Researcher: The target is a BTB domain-containing protein from Triticum, possibly just one domain: MKEDKMASVIQIKDMESKVFQALLSFIYTDSLPEMEMNTIEEGKAQETLWLQHLLAAADTYDLQRLKALCEERLCEHIDVSSMTTILTQAEQLNCCGMKGVCFEFSQNYH

The starting antibody Fv, numbered sequentially along each chain, is: VH: EVQLVESGGNLVQPGGSLRLSCEVSGFTSKLQIMSWVRQAPGQGLEWLSIIFPGGYTEYAESVKDRFTISRPDSKNTLYLQMNSLRAEDTGTYFCARLEIKRKKLSYVWGQGTTVTVSS VL: DIQMTQSPSSLSASVGDRVTITCQASQDIKKFLNWYQQKPGKAPKLLIYGASILQTGVSSKFSGSGSGTHFTLTISSLQPEDIATYYCQQLFFGETSFGGGTKVEIK

A model of the two together, with the target as the first chain:
């Protein structure tokens, strides 16, 4: 239905804004920002998506230290539901360490 | 460095439409955050709209249903489509671009294009 | 809706004076605040970003401070080339609104 498509569009728009805040926060503080979560409903899956968008943005803006910090945090978020998307991104962005952790996870049958 | 040049400002009657363009040139990174800001004669700066690299947009309430920001992927050009123009839309329209590279932040502004809405 | 209130709306000072301009946000915007200088007929120029970080190429006579809802821009020694209108802008919310501006003149 149209409402489902609009809800998806709204979610994407909000994610870009949160990623932009994180980019600026990193520039201001030189540290990995924390995602602001005001509800319990924003769980690990939402943080994983946020980290993946932030990693892509760090790569786009040539922020190598932020990219490394995002890679490190994403490795902590690898699970059955996230492994495929994280591995795909690691291949697209040449994140060799992240690829290796994905392979270890799959071999351990988690 | 990065340069922004606005164009398309003109004299137009109330109810009319205009499309403003902002051409980006120079040493630019990939798509960055861009926005439109206007200034009525003798008045302050008013933010109008912003577009993010992935296409997310936001608008000021004063223009939300009348103005549309866009940036076709194949061009280094930002657009502002302005419909149902009113006398209070008269002013100088600037485009602005946030550049982020190696932790350096730069806000680049164009010189502006003038829109006059008058009967 | 984020209201940005600048004060004063105008001020007049002598050459060499220390000038302070304030900006107040209606909600907590952390350090997501920019300061701009605009001279007549010109585009705005970024002076300070992140509340206190000096833009490359901008004189160190400008300094910014503040966090949360209260912010200041200081000009340590006012000179004729500093005659301009100064604006704050919040960037914490997508509606990146500006303050009303502070016109600075020399007596």
């Amino acid at each position: 239905m149209k409402e489902d498509k609009m809800a998806s569009v709204i979610q994407i728009k909000d994610m870009e804004s949160k990623v932009f805040q994180a980019l600026l926060s990193f520039i201001y503080t030189d540290s990995l920002p924390e995602m602001e979560m005001n509800t319990i409903e924003e769980g690990k899956a939402q943080e994983t998506l946020w980290l993946q968008h932030l990693l892509a943005a760090a790569d786009t803006y040539d922020l190598q230290r932020l990219k490394a910090l995002c890679e490190e945090r994403l490795c902590e978020h690898i699970d059955v539901s996230s492994m495929t998307t994280i591995l795909t991104q690691a291949e697209q962005l040449n994140c060799c360490g992240m690829k290796g952790v994905c392979f270890e996870f799959s071999q351990n049958y988690h | 460095e990065v340069q922004l040049v606005e164009s398309g400002g003109n004299l137009v009657q109330p109810g009319g439409s205009l499309r403003l363009s902002c051409e980006v040139s120079g040493f630019t990174s990939k798509l960055q955050i861009m926005s439109w800001v206007r200034q009525a004669p003798g008045q302050g700066l008013e933010w109008l709209s912003i577009i993010f690299p992935g296409g997310y947009t936001e608008y000021a309430e004063s223009v939300k249903d009348r103005f549309t920001i866009s940036r076709p992927d194949s061009k280094n050009t930002l657009y502002l489509q302005m419909n149902s123009l009113r006398a209070e839309d008269t002013g100088t329209y600037f485009c602005a671009r946030l550049e982020i590279k190696r932790k350096k932040l730069s806000y680049v502004w164009g010189q502006g294009t003038t829109v006059t809405v008058s009967s | 809706d984020i209201q940005m209130t600048q004060s004063p709306s105008s001020l007049s000072a002598s050459v060499g004076d220390r000038v302070t301009i304030t900006c107040q946000a209606s909600q907590d915007i952390k350090k997501f605040l920019n300061w701009y200088q605009q001279k007549p007929g010109k585009a705005p120029k970024l002076l300070i970003y992140g509340a206190s970080i000096l833009q490359t190429g901008v004189s160190s006579k400008f300094s910014g401070s503040g966090s949360g809802t209260h912010f200041t821009l200081t000009i340590s020694s006012l000179q004729p080339e500093d005659i301009a209108t100064y604006y704050c802008q919040q960037l914490f919310f997508g509606e990146t609104s500006f303050g009303g501006g502070t016109k600075v003149e020399i007596k």

Modeller: All structures here are predictions, and effects on binding are computed from their interfaces rather than measured.

Researcher: What does heavy-chain G55Y + light-chain L91K do? Gly55 only grazes target Glu16, as Leu91 does target Leu24.

Modeller: It is expected to reduce affinity sharply, so the starting design remains the current lead. No reliable pose emerges, though a charge beside the target's hydrophobic Leu24 may be costly.

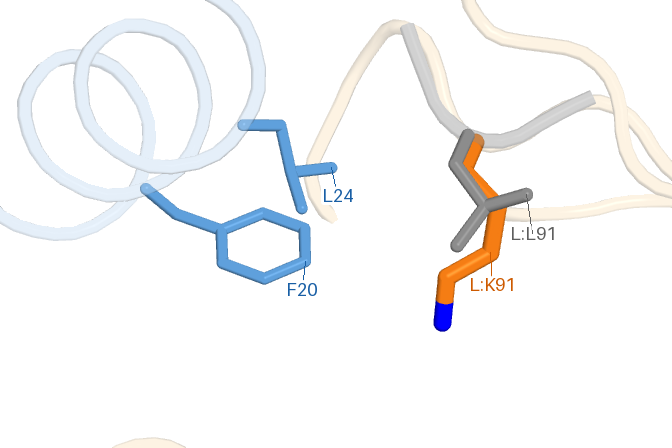
Light-chain L91K near target Phe20 and Leu24, overlaid on the earlier pose, with the old side chain gray, the new one orange and target residues blue. In every panel, a dashed line is a polar contact in that particular model; the discussion ignores those that don't recur across predictions.

Researcher: And heavy-chain P53A+R102L + light-chain Y49Q? Pro53 brushes target Glu16 and Tyr61, Arg102 forms a salt bridge with target Asp62, and Tyr49 rests against target Tyr28.

Modeller: Predicted binding is about the same, so the changes are not kept. In a shifted pose, Leu102 meets target Phe26 and Leu63, Gln49 hydrogen-bonds to target Tyr28, and Ala53 has no stable partner. New hydrophobic packing may offset the lost salt bridge.

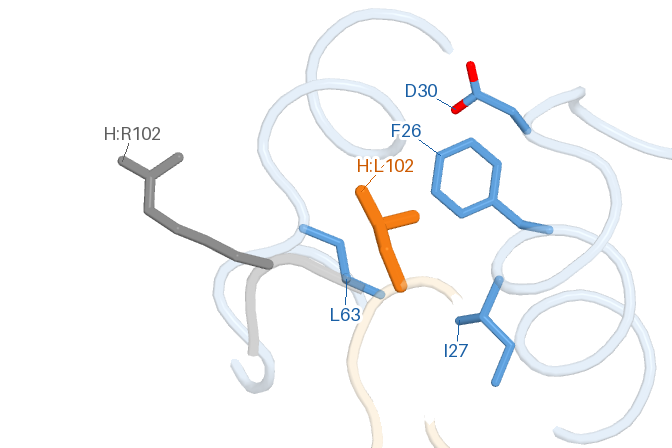
Heavy-chain R102L near target Phe26, Ile27, Asp30 and Leu63, with the old binder overlaid on the new pose.

Researcher: What about heavy-chain F52W+I100L? Phe52 in CDR-H2 covers target Glu16, Ser17 and Phe20, while Ile100 in CDR-H3 contacts target Ile27 and Tyr61.

Modeller: That variant is a far poorer predicted binder. It cannot be placed with confidence, so I can only suggest that the larger ring or the altered branching fits badly.

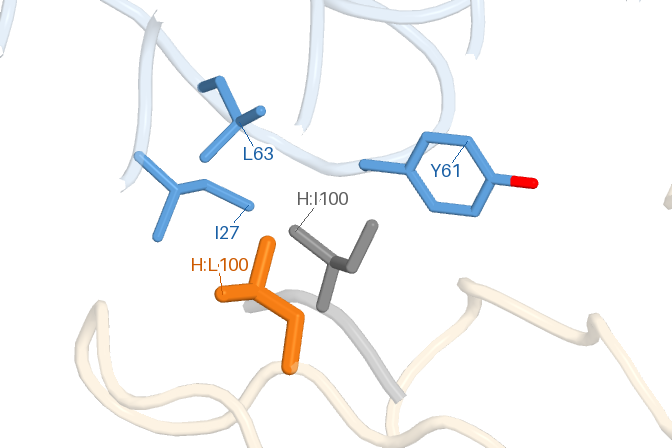
Heavy-chain I100L with target Ile27, Tyr61 and Leu63.

Researcher: How does heavy-chain L31N+K103G fare? Leu31 skims target Tyr61, and Lys103 lies against target Phe26 while pairing with Asp30.

Modeller: Expected affinity hardly moves, and the current lead stays. Asn31 just reaches target Thr60, and Gly103 grazes target Ile27 and Leu63. Heavy-chain Lys30 gains a salt bridge to target Asp59, perhaps compensating for the one lost.

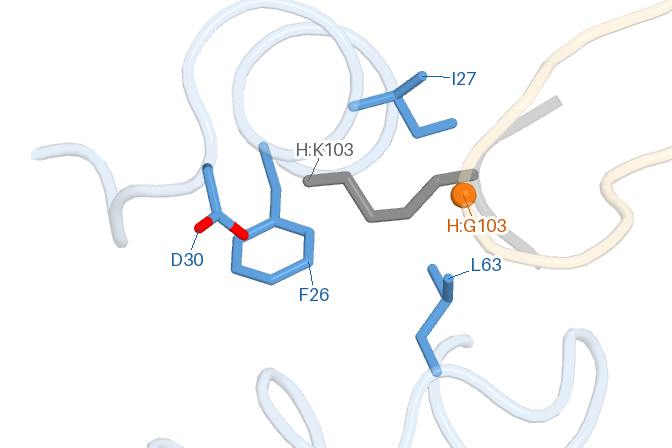
Heavy-chain K103G with target Phe26, Ile27, Asp30 and Leu63.

Researcher: Take heavy-chain F52L+I100T + light-chain L91I. On the target, Phe52 touches Glu16, Ser17 and Phe20, Ile100 touches Ile27 and Tyr61, and Leu91 brushes Leu24.

Modeller: The modelled interaction gets much weaker, with no dependable pose to inspect. Polar threonine may suit the patch around target Ile27 poorly, but its effect cannot be separated from the others.

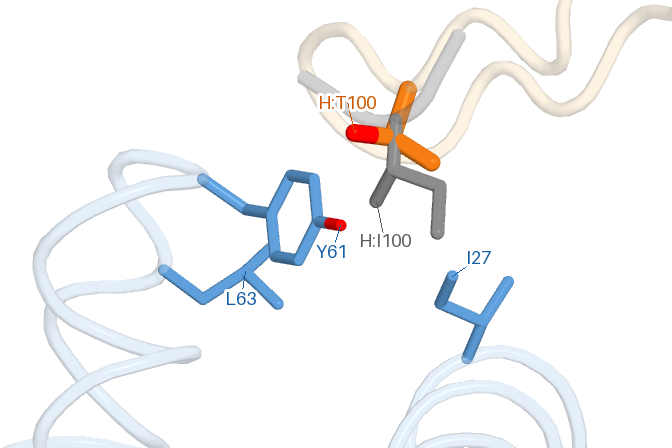
Heavy-chain I100T near target Ile27, Tyr61 and Leu63, overlaid on the earlier pose.

Researcher: What happens with light-chain K31I+G94L? Lys31 in CDR-L1 scarcely reaches target Tyr28, and Gly94 in CDR-L3 has no consistent contact.

Modeller: This pair is expected to enhance affinity, and the variant becomes the current lead. Ile31 settles against target Tyr28, and Leu94 against target Ser17 and Phe20. Covering those aromatic rings with nonpolar side chains probably helps. The pose also shifts, bringing heavy-chain Lys30 to target Asp59 and taking heavy-chain Phe52 off target Ser17 and Phe20.

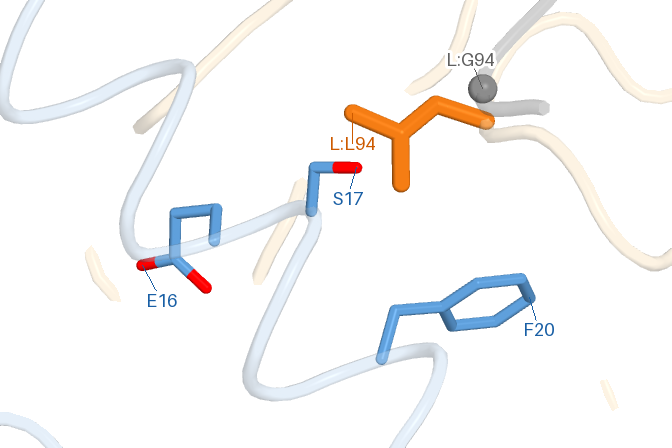
Light-chain G94L near target Glu16, Ser17 and Phe20, with the old binder overlaid on the new pose.

Researcher: On that background, what about heavy-chain K103R+L105V? Lys103 hydrogen-bonds to the target backbone at Ile27 and Tyr28, and Leu105 contacts target Leu24.

Modeller: The modelled interaction gets stronger, so both changes carry forward. Arg103 still hydrogen-bonds with those target residues, and Val105 still meets target Leu24. Such similar contacts explain little, although heavy-chain Phe52 regains target Phe20.

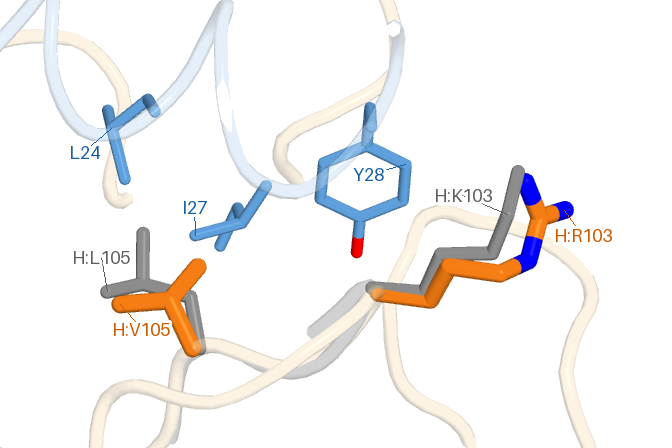
Heavy-chain K103R+L105V with target Leu24, Ile27 and Tyr28.

Researcher: And heavy-chain Y56W + light-chain F32V? Tyr56 lies along target Ile12, Lys13 and Glu16, while Phe32 spans target Leu24 and Tyr28.

Modeller: It is a poorer predicted binder and is set aside. Trp56 keeps the same partners, but Val32 reaches only target Tyr28. Valine may be too short to bridge neighbouring turns of that helix.

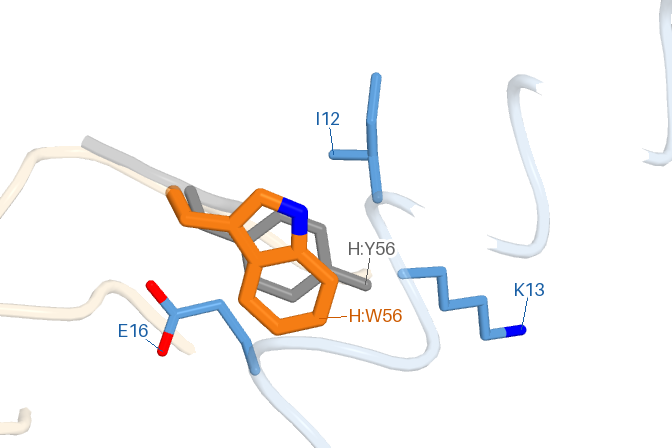
Heavy-chain Y56W with target Ile12, Lys13 and Glu16.

Researcher: How about heavy-chain I100T + light-chain F92V+L94T? Ile100 now contacts target Leu23, Ile27 and Tyr61, Phe92 meets target Gln21, and Leu94 covers target Ser17 and Phe20.

Modeller: These changes are expected to reduce affinity, so the current lead holds. Thr100 loses target Leu23, while Val92 and Thr94 keep their partners. The smaller replacements probably bury less nonpolar surface even where contacts survive.

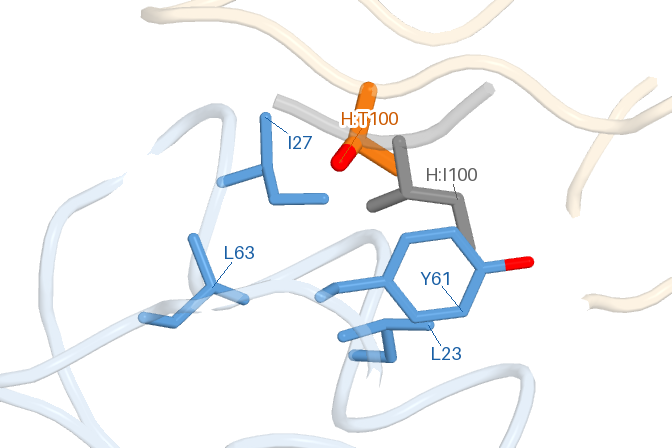
Heavy-chain I100T with target Leu23, Ile27, Tyr61 and Leu63.

Researcher: What comes of heavy-chain P53Q+G54S + light-chain F92Y? Pro53 grazes target Thr60, Gly54 has no regular partner, and Phe92 rests on target Gln21.

Modeller: The result is a better predicted binder, which takes over as the current lead. Gln53 reaches target Ala57 and Thr60, Ser54 hydrogen-bonds to target Glu16, and Tyr92 stays on target Gln21. CDR-H2 may benefit from engaging both helices more closely, though no single change can take the credit.

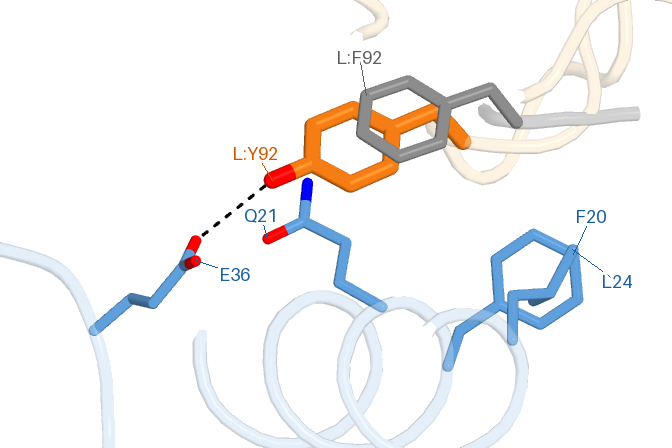
Light-chain F92Y with target Phe20, Gln21, Leu24 and Glu36.

Researcher: Consider heavy-chain F52L+V105L. Phe52 touches target Phe20. Val105 now sits against target Leu24, Ile27 and Tyr28, with a backbone hydrogen bond to that tyrosine.

Modeller: Modelled binding is essentially unchanged, and neither change is adopted. Leu52 contacts target Glu16 instead, and Leu105 only skims the valine's partners. Compensation may come from heavy-chain Arg103 pairing with target Asp30 and light-chain Leu91 meeting target Phe20.

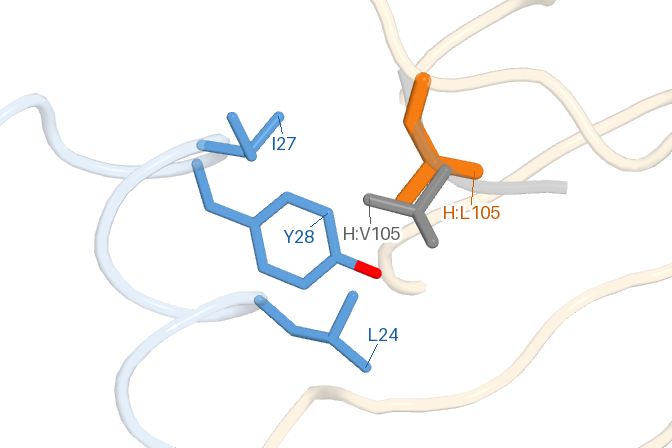
Heavy-chain V105L with target Leu24, Ile27 and Tyr28.

Researcher: What about heavy-chain I100V + light-chain F32I+G50R? Ile100 contacts target Leu23, Ile27 and Tyr61, Phe32 covers target Leu24, Ser25 and Tyr28, and the Gly50 backbone hydrogen-bonds to target Tyr28.

Modeller: The modelled interaction becomes far weaker. Val100 loses target Leu23, Ile32 keeps only target Leu24, and Arg50 finds no lasting partner. Together they seem to loosen the hold on this helix, particularly at target Tyr28.

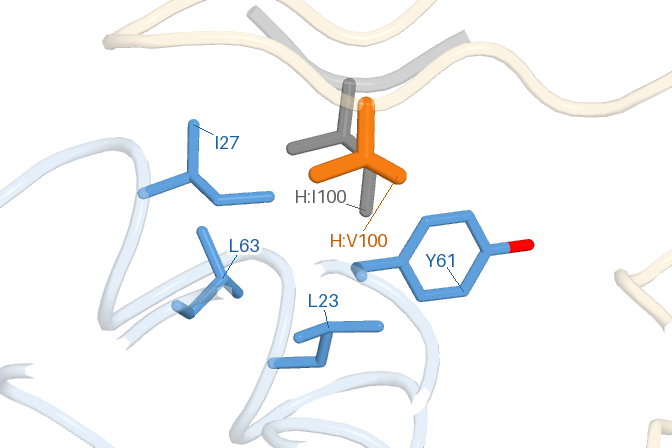
Heavy-chain I100V with target Leu23, Ile27, Tyr61 and Leu63.

Researcher: And heavy-chain L98M + light-chain T96S? Leu98 lightly touches target Phe20 and Tyr61, and Thr96 leans on target Phe20.

Modeller: They are expected to reduce affinity greatly. Met98 reaches target Leu24, Ser96 has no stable contact, and heavy-chain Lys30 loses its bonds to target Asp59. Threonine's methyl group may matter against target Phe20, or the longer methionine may disturb the fit.

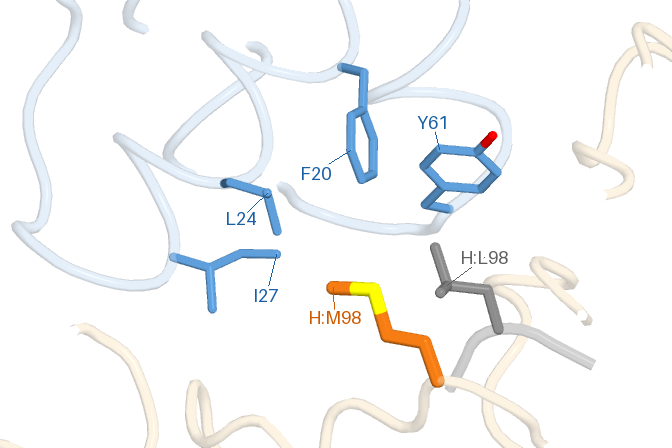
Heavy-chain L98M with target Phe20, Leu24, Ile27 and Tyr61.

Researcher: How does heavy-chain Q53N+Y56K+R103Q compare? On the target, Gln53 contacts Ala57 and Thr60, Tyr56 covers Ile12, Lys13 and Glu16, and Arg103 now just brushes Ile27, Tyr28 and Asp30.

Modeller: It is a much poorer predicted binder than the current lead. Lys56 forms a salt bridge with target Asp14 and keeps Glu16, but gives up Ile12 and Lys13. Asn53 and Gln103 make only glancing contacts. The new charge pair apparently cannot repay the packing lost across the variant.

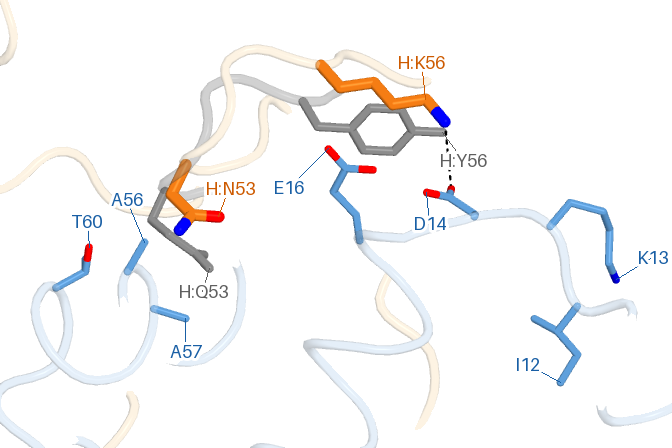
Heavy-chain Q53N+Y56K with target Ile12, Lys13, Asp14, Glu16, Ala56, Ala57 and Thr60.

Researcher: What of heavy-chain Y56D + light-chain F32L+Y49V? Tyr56 has those same partners, Phe32 spans target Leu24, Ser25 and Tyr28, and framework Tyr49 touches target Tyr28.

Modeller: Here the modelled interaction gets substantially weaker. Asp56 touches target Ile12 and Glu16, placing two negative charges close together, which likely causes repulsion. Leu32 loses target Ser25, while Val49 still reaches target Tyr28.

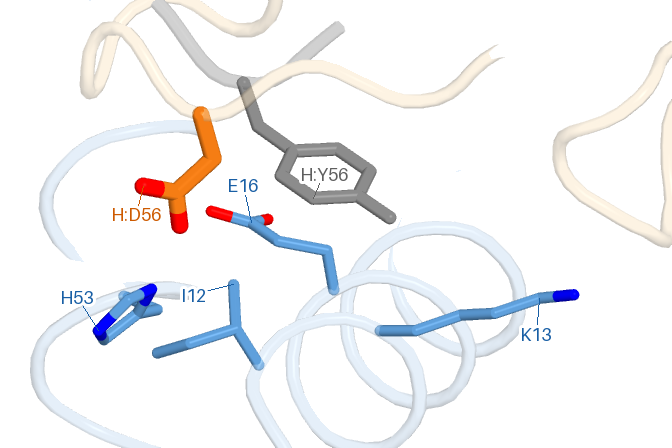
Heavy-chain Y56D with target Ile12, Lys13, Glu16 and His53.

Researcher: And heavy-chain S54K + light-chain F32Y? Ser54 hydrogen-bonds to target Glu16, and Phe32 lies across target Leu24, Ser25 and Tyr28.

Modeller: That combination is expected to reduce affinity. Lys54 trades the hydrogen bond for contact with target Ala56. Tyr32 keeps the same partners, but light-chain Ile53 loses target Tyr28. Either the missing bond or the added hydroxyl could be responsible.

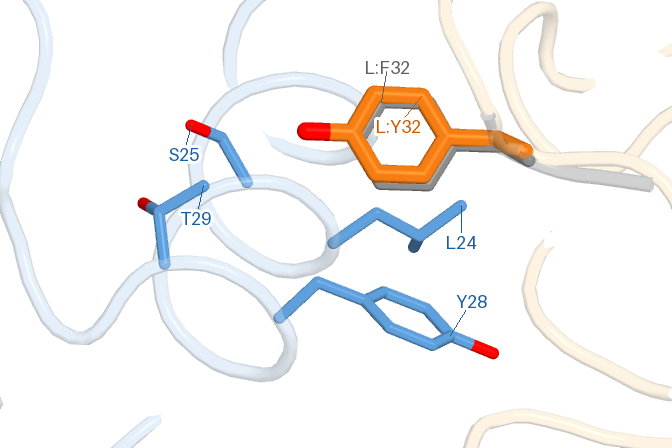
Light-chain F32Y with target Leu24, Ser25, Tyr28 and Thr29.

Researcher: What does heavy-chain Y56R+K104Y + light-chain L91D give? Tyr56 covers target Ile12, Lys13 and Glu16. Lys104 grazes target Ile27 and Tyr28, as Leu91 does target Phe20 and Leu24.

Modeller: It gives a far poorer predicted binder. Arg56 pairs with target Glu16 but also lies against the target's positive Lys13. Tyr104 meets target Tyr28, and Asp91 remains at the fringe of target Phe20 and Leu24. Charge repulsion and an acid beside a nonpolar patch are both plausible costs.

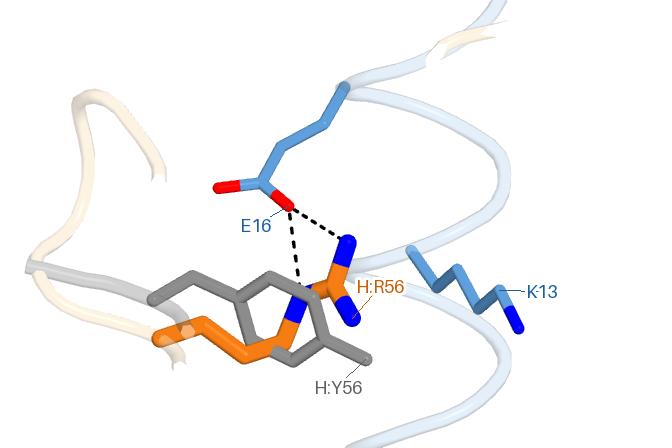
Heavy-chain Y56R near target Lys13 and Glu16, with the old binder overlaid on the new pose.

Researcher: How about heavy-chain S54G+Y56W + light-chain L91A? On the target, Ser54 bonds to Glu16, Tyr56 contacts Ile12, Lys13 and Glu16, and Leu91 skims Phe20 and Leu24.

Modeller: The modelled interaction gets much weaker. Gly54 loses the hydrogen bond, Trp56 loses target Ile12, and Ala91 stays in marginal contact. Tryptophan keeps that isoleucine contact in the other Y56W variant, so the loss probably reflects the combination of changes.

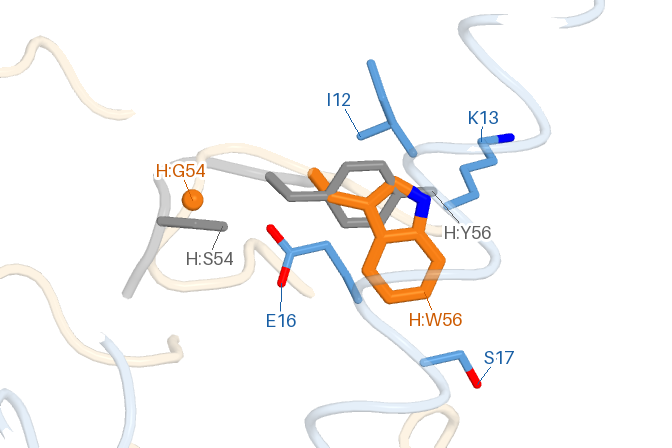
Heavy-chain S54G+Y56W with target Ile12, Lys13, Glu16 and Ser17.

Researcher: Which design comes out best overall?

Modeller: The one carrying heavy-chain P53Q+G54S+K103R+L105V + light-chain K31I+F92Y+G94L. It is a far better predicted binder than the start, with an interface modelled at moderate confidence: VH: EVQLVESGGNLVQPGGSLRLSCEVSGFTSKLQIMSWVRQAPGQGLEWLSIIFQSGYTEYAESVKDRFTISRPDSKNTLYLQMNSLRAEDTGTYFCARLEIKRRKVSYVWGQGTTVTVSS VL: DIQMTQSPSSLSASVGDRVTITCQASQDIKIFLNWYQQKPGKAPKLLIYGASILQTGVSSKFSGSGSGTHFTLTISSLQPEDIATYYCQQLYFLETSFGGGTKVEIK

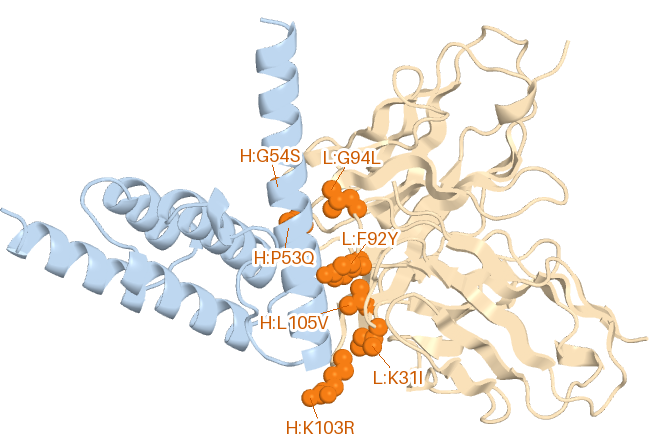
The final complex, with the target pale blue, the binder pale orange and side chains that differ from the start as orange spheres.

Researcher: So what does this target want from a binder?

Modeller: The predictions favor hydrophobic cover over target Phe20, Leu23, Leu24, Ile27 and Tyr28, extending to Tyr61. Heavy-chain Ile33, Ile100 and Val105 supply branched side chains, as do light-chain Ile31 and Leu94. Light-chain Phe32 and Tyr49 bring rings to target Tyr28, and light-chain Thr96 helps cover target Phe20.

Around that patch, they favor heavy-chain Tyr56 along target Ile12, Lys13 and Glu16, a small hydrogen-bonding residue at heavy-chain 54, and glutamine at heavy-chain 53. Complementary charges complete the rim, with heavy-chain Lys30 facing target Asp59 and Asp62, and heavy-chain Glu58 facing target Lys13.

They disfavor shrinking or reshaping heavy-chain Ile100, replacing light-chain Phe32 or Leu91, and putting a charge or tryptophan at heavy-chain 56. Even the conservative heavy-chain L98M + light-chain T96S is best avoided. Every variant combines changes, so these preferences are inferences, but overall the predictions favor preserving existing packing and adding contacts from positions that make little or none.